# Antibody variants against the bacterial protein CutA

The binder covers a surface of the bacterial divalent-cation tolerance protein CutA where two helical stretches meet a set of strands and their neighboring loops. Alanines, prolines and aromatic rings lie there among acidic side chains. The binder is an antibody Fv, numbered sequentially along each chain. Every structure and effect described here is a computer prediction, and no binding has been measured.

Target sequence: MILVATTTPDRATADAIAAALVEQRLAACVQISGPITSVYRWEGAVETGQEWLCTAKTTAERWLEVERLVTELHPYETPELIATPITHASPVYAEWLREQVAESAGRSR

Starting design: VH: EVQLVESGGGLVQPGGSLRLSCAASGFTDDNSYMHWVRQAPGKGLEWVAATYLGSGSTTYADSVKGRFTISADTSKNTAYLQMNSLRAEDTAVYYCARSNSDHIYAMEYWGQGTLVTVSS VL: DIQMTQSPSSLSASVGDRVTITCRASQSGRYKLAWYQQKPGKAPKLLIYSTSKLQSGVPSRFSGSRSGTDFTLTISSLQPEDFATYYCQQEGFPLTFGQGTKVEIK

A model of the two together, with the target as the first chain:
Amino acid sequence: MILVATTTPDRATADAIAAALVEQRLAACVQISGPITSVYRWEGAVETGQEWLCTAKTTAERWLEVERLVTELHPYETPELIATPITHASPVYAEWLREQVAESAGRSR
Amino acid sequence: EVQLVESGGGLVQPGGSLRLSCAASGFTDDNSYMHWVRQAPGKGLEWVAATYLGSGSTTYADSVKGRFTISADTSKNTAYLQMNSLRAEDTAVYYCARSNSDHIYAMEYWGQGTLVTVSS
Amino acid sequence: DIQMTQSPSSLSASVGDRVTITCRASQSGRYKLAWYQQKPGKAPKLLIYSTSKLQSGVPSRFSGSRSGTDFTLTISSLQPEDFATYYCQQEGFPLTFGQGTKVEIK
């Protein structure tokens, strides 16, 4: 299982990405946090901006589809899109998560 | 064939209201935005509002926030713009436009526009 | 809040000329950009999306590029049907258009 993070420049973009991932069964759920303050270097300068953080819970086998969908929906040329392993999860939640992203809802692993 | 057709434009007095409709046909999914974009006579394009058809989330230009409401009925393939508290500076041709799922922030499809005139 | 500054506001050129229109973002150029053509009395037509991708059905003489916060629409060999006004648009909310560039054919 993996946690996928991306940051968007506006809430409407975060809403669109989250909805698409859940509707297409590419993520079991997505939390939207924000606004957050982002500090980054761009074009040789350190910039500060407001963004929204999407955190999606899914499986490693869905990563390439998640990457493709998020890249298509993201307005940035170089969007943040990273994954970290979920090392531990409660058994009930882990079972539910895998069921939500199964290719035919609750079948095949 | 993809088509967008606006209706509901007309002459209205300042402070009045109008409801614009945008009938859509030929679209196959809801992973897109429906937009309203306006153009005052002899002026450039101004984005007004958007709704994400997959969730109904909305966003507005600052110039119309609190006065205009965008909505969509996906079962009827129709988007709406409810315009309240109209002002003379709202006079424009109003276009509806729609993105595609693979370039969601670019407006691939456009209607031919409907004229809204706000005048005493 | 991002503003898009388009230049020039108008230009005159001959058929066959290479035409360049620039759109500058007021902040970081992290967003992608779209380009539109609008002829008098018509709705805008999408030419370029995602900064440099040519929309289906648009002639290959149109191209888009970016350098930093400067975005460029290029018409490699101007044709009579390219007489129009051109707009850039930030691909992200708030969707912001440039003020337009009118291209006149001599």
């Amino acid at each position: 299982m993996i946690l996928v993070a991306t940051t968007t420049p506006d809430r409407a973009t975060a809403d669109a990405i989250a909805a698409a991932l859940v509707e297409q069964r590419l993520a079991a759920c997505v939390q939207i946090s924000g606004p957050i303050t982002s500090v980054y270097r761009w074009e040789g300068a350190v910039e500060t901006g407001q963004e929204w953080l999407c955190t999606a819970k899914t499986t490693a086998e869905r990563w390439l589809e998640v990457e493709r969908l998020v890249t298509e929906l993201h307005p940035y040329e170089t969007p943040e899109l990273i994954a970290t392993p979920i090392t531990h999860a409660s058994p009930v939640y882990a079972e539910w998560l895998r069921e939500q992203v199964a290719e035919s809802a609750g079948r095949s692993r | 064939e993809v088509q967008l057709v606006e209706s509901g434009g007309g002459l209205v007095q300042p402070g009045g209201s109008l409801r614009l409709s945008c009938a859509a046909s030929g679209f196959t999914d809801d992973n897109s935005y429906m937009h309203w974009v306006r153009q005052a006579p002899g002026k450039g394009l101004e984005w007004v509002a958007a709704t994400y058809l997959g969730s109904g989330s909305t966003t507005y230009a600052d110039s119309v926030k609190g006065r205009f409401t965008i909505s969509a009925d996906t079962s009827k393939n129709t988007a709406y713009l409810q315009m309240n508290s109209l002002r003379a500076e709202d006079t424009a041709v109003y276009y509806c436009a729609r993105s595609n799922s693979d370039h969601i922030y670019a407006m691939e499809y456009w209607g031919q526009g409907t004229l809204v005139t706000v005048s005493s | 809040d991002i503003q898009m500054t388009q230049s020039p506001s108008s230009l005159s050129a001959s058929v066959g000329d290479r035409v360049t229109i620039t759109c500058r973002a007021s902040q970081s150029g992290r967003y992608k950009l779209a380009w539109y053509q609008q002829k008098p009395g018509k709705a805008p037509k999408l030419l370029i999306y995602s900064t440099s991708k040519l929309q289906s059905g648009v002639p290959s003489r149109f191209s888009g590029s970016r350098s930093g916060t400067d975005f460029t629409l290029t018409i490699s060999s101007l044709q009579p049907e390219d007489f129009a006004t051109y707009y850039c648009q930030q691909e992200g909310f708030p969707l912001t258009f440039g003020q337009g560039t009118k291209v006149e054919i001599k």

Binder residues are marked heavy-chain or light-chain, and all others belong to the target. Each mutant is built from the running best, initially the starting design, and compared with it.

## 1. Heavy-chain positions 31 and 105

The heavy-chain edits are N to W at position 31 (CDR-H1) and Y to K at position 105 (CDR-H3). The asparagine grazes Q24, L69 and L73, while the tyrosine packs against L73 and P75 and hydrogen-bonds to T13 and the L73 backbone.

The mutant ranks lower, and no reliable binding mode emerges. Lysine may be a poor substitute for a ring on this nonpolar patch, or tryptophan may be too bulky.

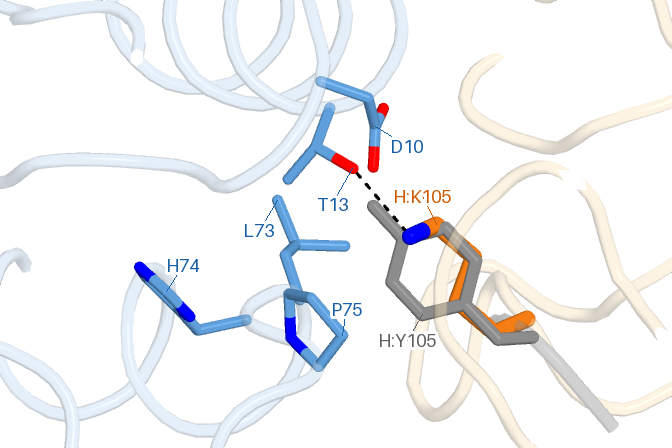
Heavy-chain Y to K at position 105, with the old side chain gray, the new one orange, and target residues including T13, L73 and P75 blue. Only one of the repeated predictions is pictured each time, with dashes for its possible hydrogen bonds; the description keeps to bonds found in a majority of the models.

## 2. Light-chain positions 30 and 91

This mutant pairs light-chain R to S at position 30 (CDR-L1) with E to D at position 91 (CDR-L3). The arginine lies against Y40, W42 and Y76, forms a salt bridge with E51 and hydrogen-bonds to E77 backbone to backbone. The glutamate only brushes P75.

It underperforms in silico by a wide margin and cannot be placed with confidence. Serine lacks arginine's reach and charge, the likelier cause, though the edits are not separated.

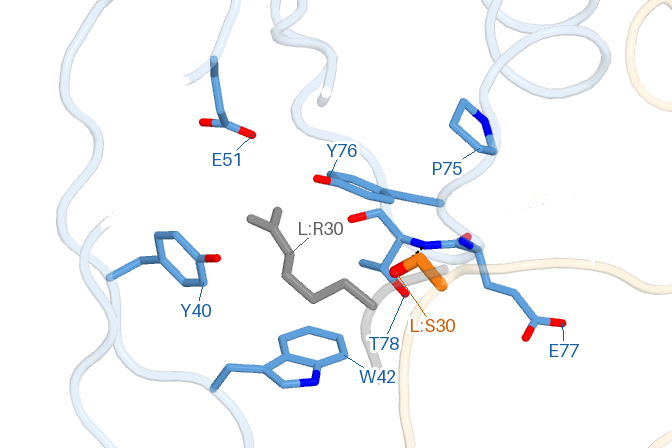
Light-chain R to S at position 30, near Y40, W42, E51 and Y76.

## 3. Light-chain positions 29 and 91

The light-chain edits are G to S at position 29 (CDR-L1) and E to A at position 91. The old residues hardly reach W42 and P75, respectively.

The modelled interaction gets stronger, and this mutant becomes the running best. The serine's backbone hydrogen-bonds to W42, and the alanine packs on P75. Light-chain S28 gains a hydrogen bond to E43, while heavy-chain T59 and light-chain F93 lose their packing on A12. Serine may steady the loop, and alanine probably suits proline better than a carboxylate does, but neither can be credited alone.

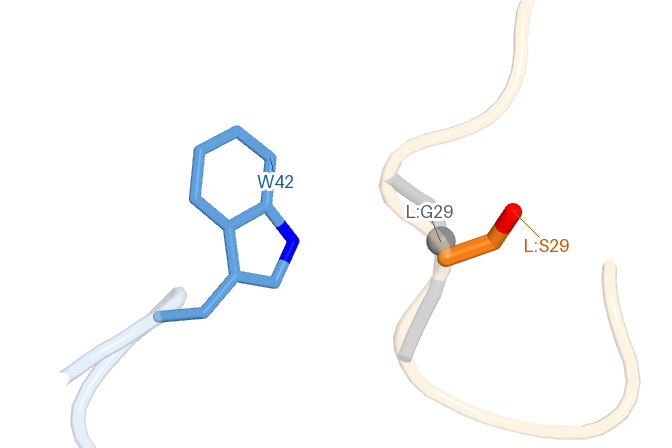
Light-chain G to S at position 29, beside W42.

## 4. Light-chain position 31

The single edit is Y to N at light-chain position 31 (CDR-L1), where the ring rests against P9, P75 and Y76.

The change is predicted to be deleterious. Asparagine only skims those residues and E77. Aromatic rings pack well against proline, and a small polar amide probably cannot fill the same space.

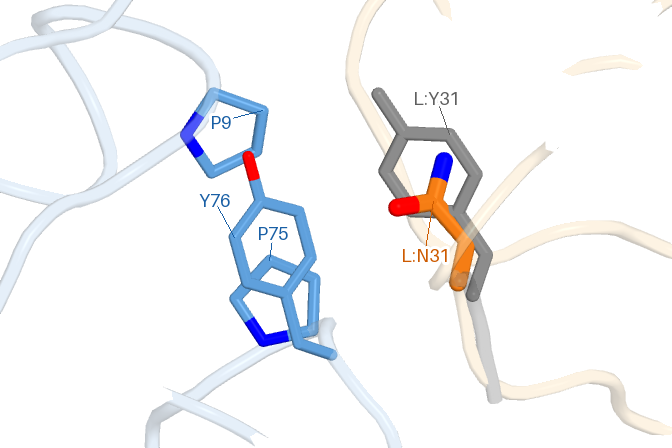
Light-chain Y to N at position 31, with P9, P75 and Y76.

## 5. Heavy-chain position 31 and light-chain position 30

Heavy-chain N to Y at position 31 accompanies light-chain R to K at position 30. The asparagine lightly touches A16, A20 and L73, and the arginine spans Y40, W42, Y76 and E51.

Together they are predicted to destabilize the complex. The tyrosine packs on and hydrogen-bonds to E23. The lysine keeps W42 and Y76 and hydrogen-bonds to Y40, but loses the E51 salt bridge. Positive charge alone may not replace arginine's long reach and flat tip, although the tyrosine could also be responsible.

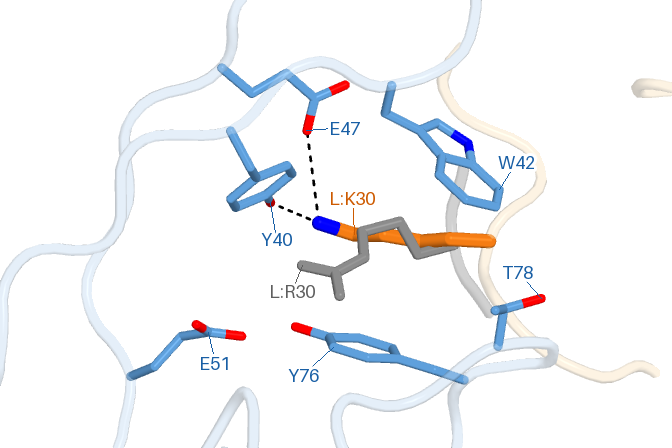
Light-chain R to K at position 30, among Y40, W42, E51 and Y76.

## 6. Light-chain position 32

The edit is K to R at light-chain position 32 (CDR-L1). The lysine hydrogen-bonds to the backbones of T71 and H74, pairs its own backbone with that of P75, and packs along H74 through E77.

This mutant underperforms in silico. Arginine keeps those hydrogen bonds and adds one to the Y76 backbone, but stops packing on H74. The contacts do not clearly explain the result; lysine's compact tip may simply fit better.

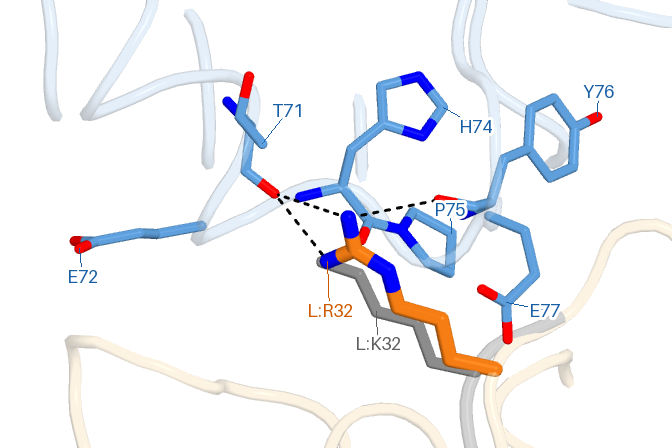
Light-chain K to R at position 32, with T71, H74, P75 and Y76.

## 7. Heavy-chain position 52 and light-chain position 32

Heavy-chain Y to R at position 52 (CDR-H2) is combined with light-chain K to Y at position 32. The original tyrosine covers D15 and A16, and the lysine bonds to the T71 and H74 backbones.

The modelled interaction gets much weaker. The binder shifts, and the arginine forms a salt bridge with E23 instead. The new tyrosine still lies along P75 through E77 but lacks the bonds to T71 and H74. Either loss could underlie the decline.

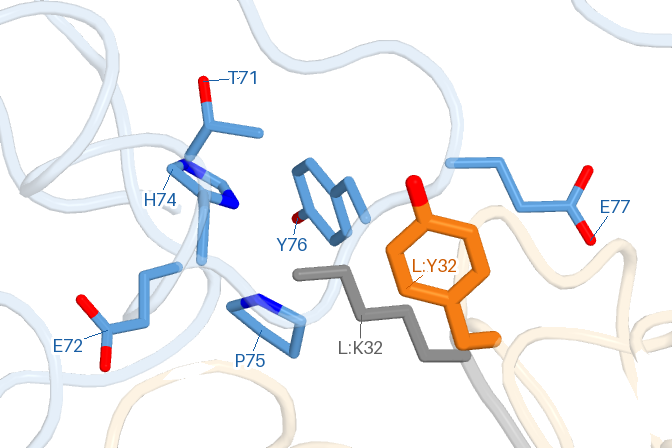
Light-chain K to Y at position 32, with T71, H74, P75 and E77.

## 8. Heavy-chain position 52 and light-chain position 31

The edits are heavy-chain Y to W at position 52 and light-chain Y to E at position 31. The first tyrosine contacts D15 and A16, the second P9, P75 and Y76.

The mutant ranks far lower, with no dependable placement on the target. Glutamate plausibly fails to replace the ring, as asparagine did, and brings negative charge near E77. The tryptophan's share is unknown.

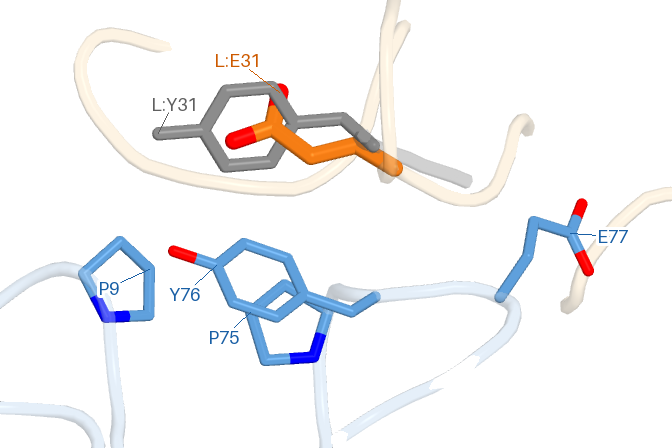
Light-chain Y to E at position 31, near P9, P75, Y76 and E77.

## 9. Heavy-chain positions 33 and 55

Heavy-chain Y to M at position 33 (CDR-H1) comes with S to A at position 55 (CDR-H2). The tyrosine packs on A12, and the serine hydrogen-bonds to D15.

The pair is predicted to be neutral, and the running best is retained. Methionine makes no lasting contact, and alanine just grazes A16 and A19. Both original contacts appear dispensable, unless the edits offset each other.

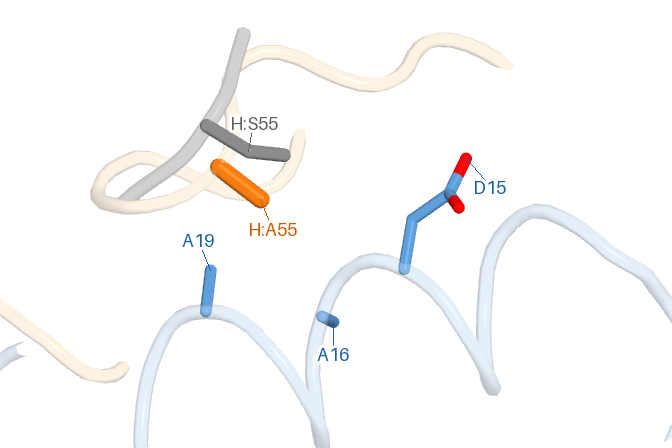
Heavy-chain S to A at position 55, near D15, A16 and A19, with the old binder superimposed on the new pose.

## 10. Heavy-chain position 31

The edit is N to L at heavy-chain position 31, where asparagine sits loosely by A16, A20 and L73.

The modelled interaction weakens. Leucine packs on A20, E23 and Q24, while heavy-chain Y52 loses D15. A nonpolar side chain may be poorly suited to this partly polar stretch, despite its closer contact.

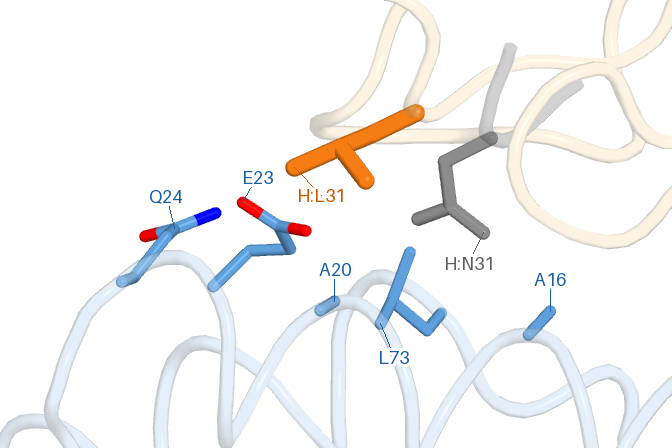
Heavy-chain N to L at position 31, with A16, A20, E23 and Q24.

## 11. Light-chain positions 28 and 51

The light-chain edits are S to L at position 28 (CDR-L1) and T to K at position 51 (CDR-L2). The serine hydrogen-bonds to W42 and E43, and the threonine packs on and hydrogen-bonds to E77.

The mutant ranks lower. Leucine merely packs on E43, lysine forms a salt bridge with E77, and heavy-chain Y105 loses T13 and P75. The salt bridge apparently does not make up for the lost contacts.

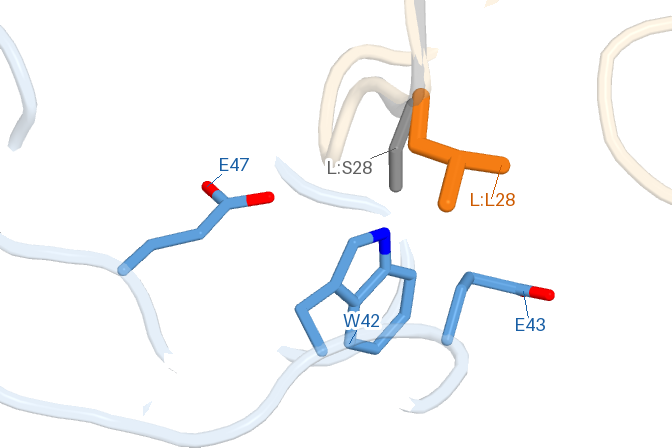
Light-chain S to L at position 28, beside W42, E43 and E47.

## 12. Heavy-chain position 55

Here the edit is S to Y at heavy-chain position 55, replacing a hydrogen-bond partner of D15.

The change is predicted to destabilize the complex. Tyrosine packs on D15 without that bond, and heavy-chain Y105 stops packing on T13. Since the mutant with alanine also lacked these contacts and was neutral, bulk is the more plausible cause.

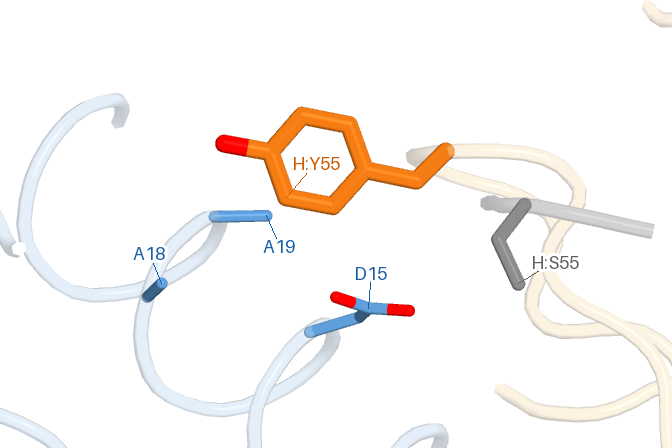
Heavy-chain S to Y at position 55, near D15, A18 and A19.

## 13. Heavy-chain position 31 and light-chain position 29

Heavy-chain N to M at position 31 joins light-chain S to D at position 29. The asparagine brushes A16, A20 and L73, and the serine's backbone bonds to W42.

In silico, the mutant underperforms. Methionine packs on A20, E23 and Q24, as leucine did. Aspartate loses the W42 bond and sits close to E43, where like charges probably repel. Both edits may contribute.

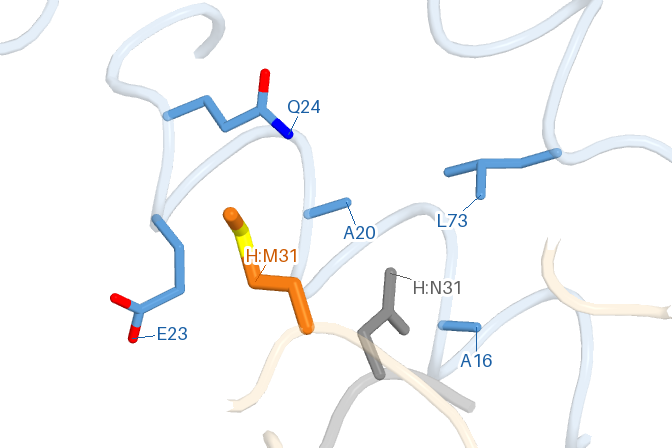
Heavy-chain N to M at position 31, with A20, E23 and Q24.

## 14. Heavy-chain position 102

The edit is D to S at heavy-chain position 102 (CDR-H3), which makes only glancing contact with E72 and L73.

It is predicted to be beneficial and is carried forward in the running best. Serine touches the same residues just as lightly, and light-chain S28 loses its bond to W42, so direct contacts do not explain the gain. Relief of repulsion from E72 is a reasonable inference.

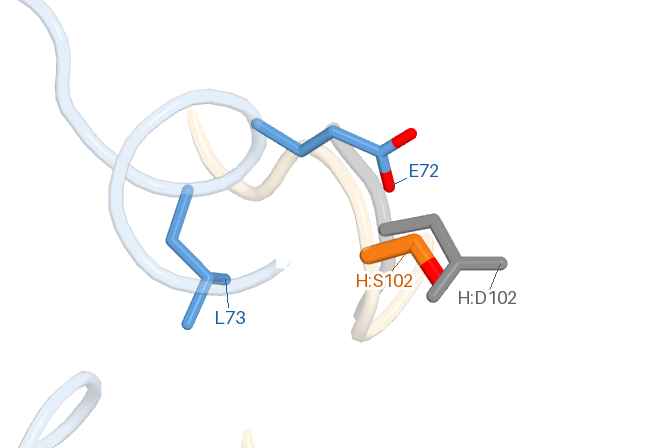
Heavy-chain D to S at position 102, near E72 and L73.

## 15. Heavy-chain positions 54 and 105

The heavy-chain edits are G to S at position 54 (CDR-H2) and Y to H at position 105. The glycine has no consistent partner, whereas the tyrosine now packs across L73, H74 and P75.

The combination is predicted to be deleterious. Serine grazes A19 and E23. Histidine hydrogen-bonds to the L73 backbone but packs only on P75, and heavy-chain N31 loses A16. The smaller ring may cover too little surface, or the serine may disturb its loop.

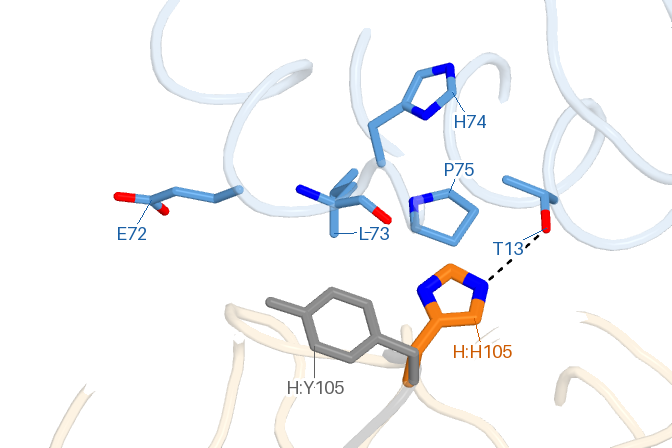
Heavy-chain Y to H at position 105, with L73, H74 and P75.

## 16. Heavy-chain position 31

The edit N to L at heavy-chain position 31 returns in the current running best, where asparagine packs on A16 and hydrogen-bonds to its backbone.

This time the modelled interaction gets far weaker. Leucine again contacts A20, E23 and Q24, while heavy-chain Y33 and Y52 lose A12, and the latter also loses D15. The penalty is probably greater because there is now a hydrogen bond to forfeit.

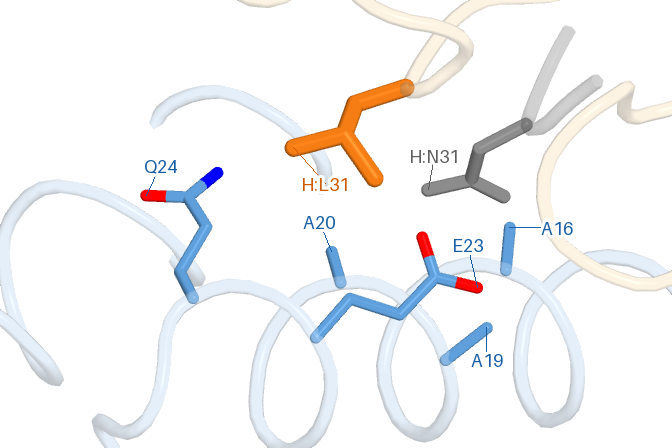
Heavy-chain N to L at position 31, with A16, A20, E23 and Q24.

## 17. Heavy-chain positions 31 and 108

Heavy-chain N to Y at position 31 is paired with E to F at position 108 (CDR-H3). The asparagine holds A16, and the glutamate has no stable target contact.

The mutant ranks far lower. Tyrosine packs on E23 and Q24 instead of A16, and the contacts of heavy-chain Y33 and Y52 rearrange. Phenylalanine makes no steady contact either. The resemblance to leucine implicates heavy-chain position 31, though an indirect effect of phenylalanine remains possible.

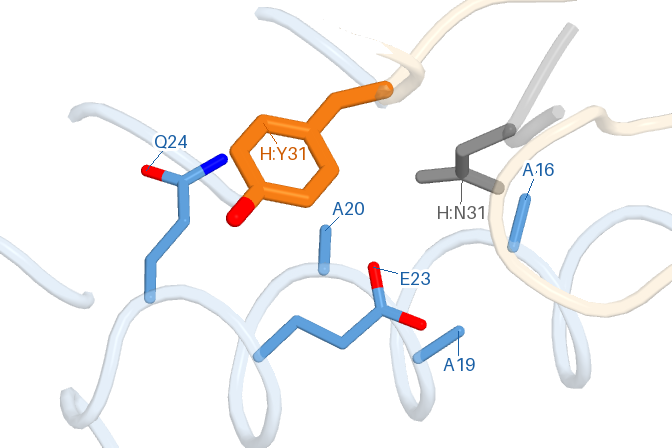
Heavy-chain N to Y at position 31, with A16, E23 and Q24.

## What the predictions favor

The best design is mutant 14, carrying light-chain G to S at position 29 and E to A at position 91, plus heavy-chain D to S at position 102. It ranks far higher than the starting design, with moderate confidence in the predicted interface.

Final design: VH: EVQLVESGGGLVQPGGSLRLSCAASGFTDDNSYMHWVRQAPGKGLEWVAATYLGSGSTTYADSVKGRFTISADTSKNTAYLQMNSLRAEDTAVYYCARSNSSHIYAMEYWGQGTLVTVSS VL: DIQMTQSPSSLSASVGDRVTITCRASQSSRYKLAWYQQKPGKAPKLLIYSTSKLQSGVPSRFSGSRSGTDFTLTISSLQPEDFATYYCQQAGFPLTFGQGTKVEIK

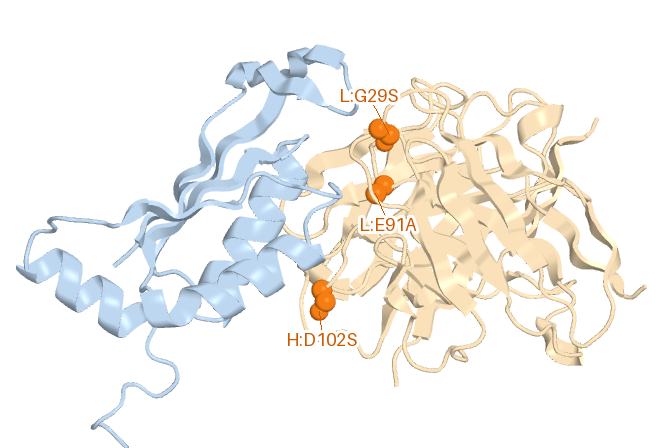
The final complex, with the target pale blue, the binder pale orange, and side chains that differ from the start as orange spheres.

CDR-L1 appears to carry much of the interface. The predictions favor light-chain R30 against the target's aromatic rings and E51, light-chain Y31 against P9 and P75, and light-chain K32 along the backbone from T71 to E77. Heavy-chain I104 and Y105 add nonpolar packing around L73, while heavy-chain Y52 and a small, polar heavy-chain N31 meet the helix at A16.

Around this core, the predictions favor small uncharged residues at light-chain positions 28, 29 and 91 and heavy-chain position 102, although only the last was tested alone. They disfavor acidic side chains near E43 and E72, extra bulk at heavy-chain positions 31 and 55, and even charge-preserving swaps in CDR-L1.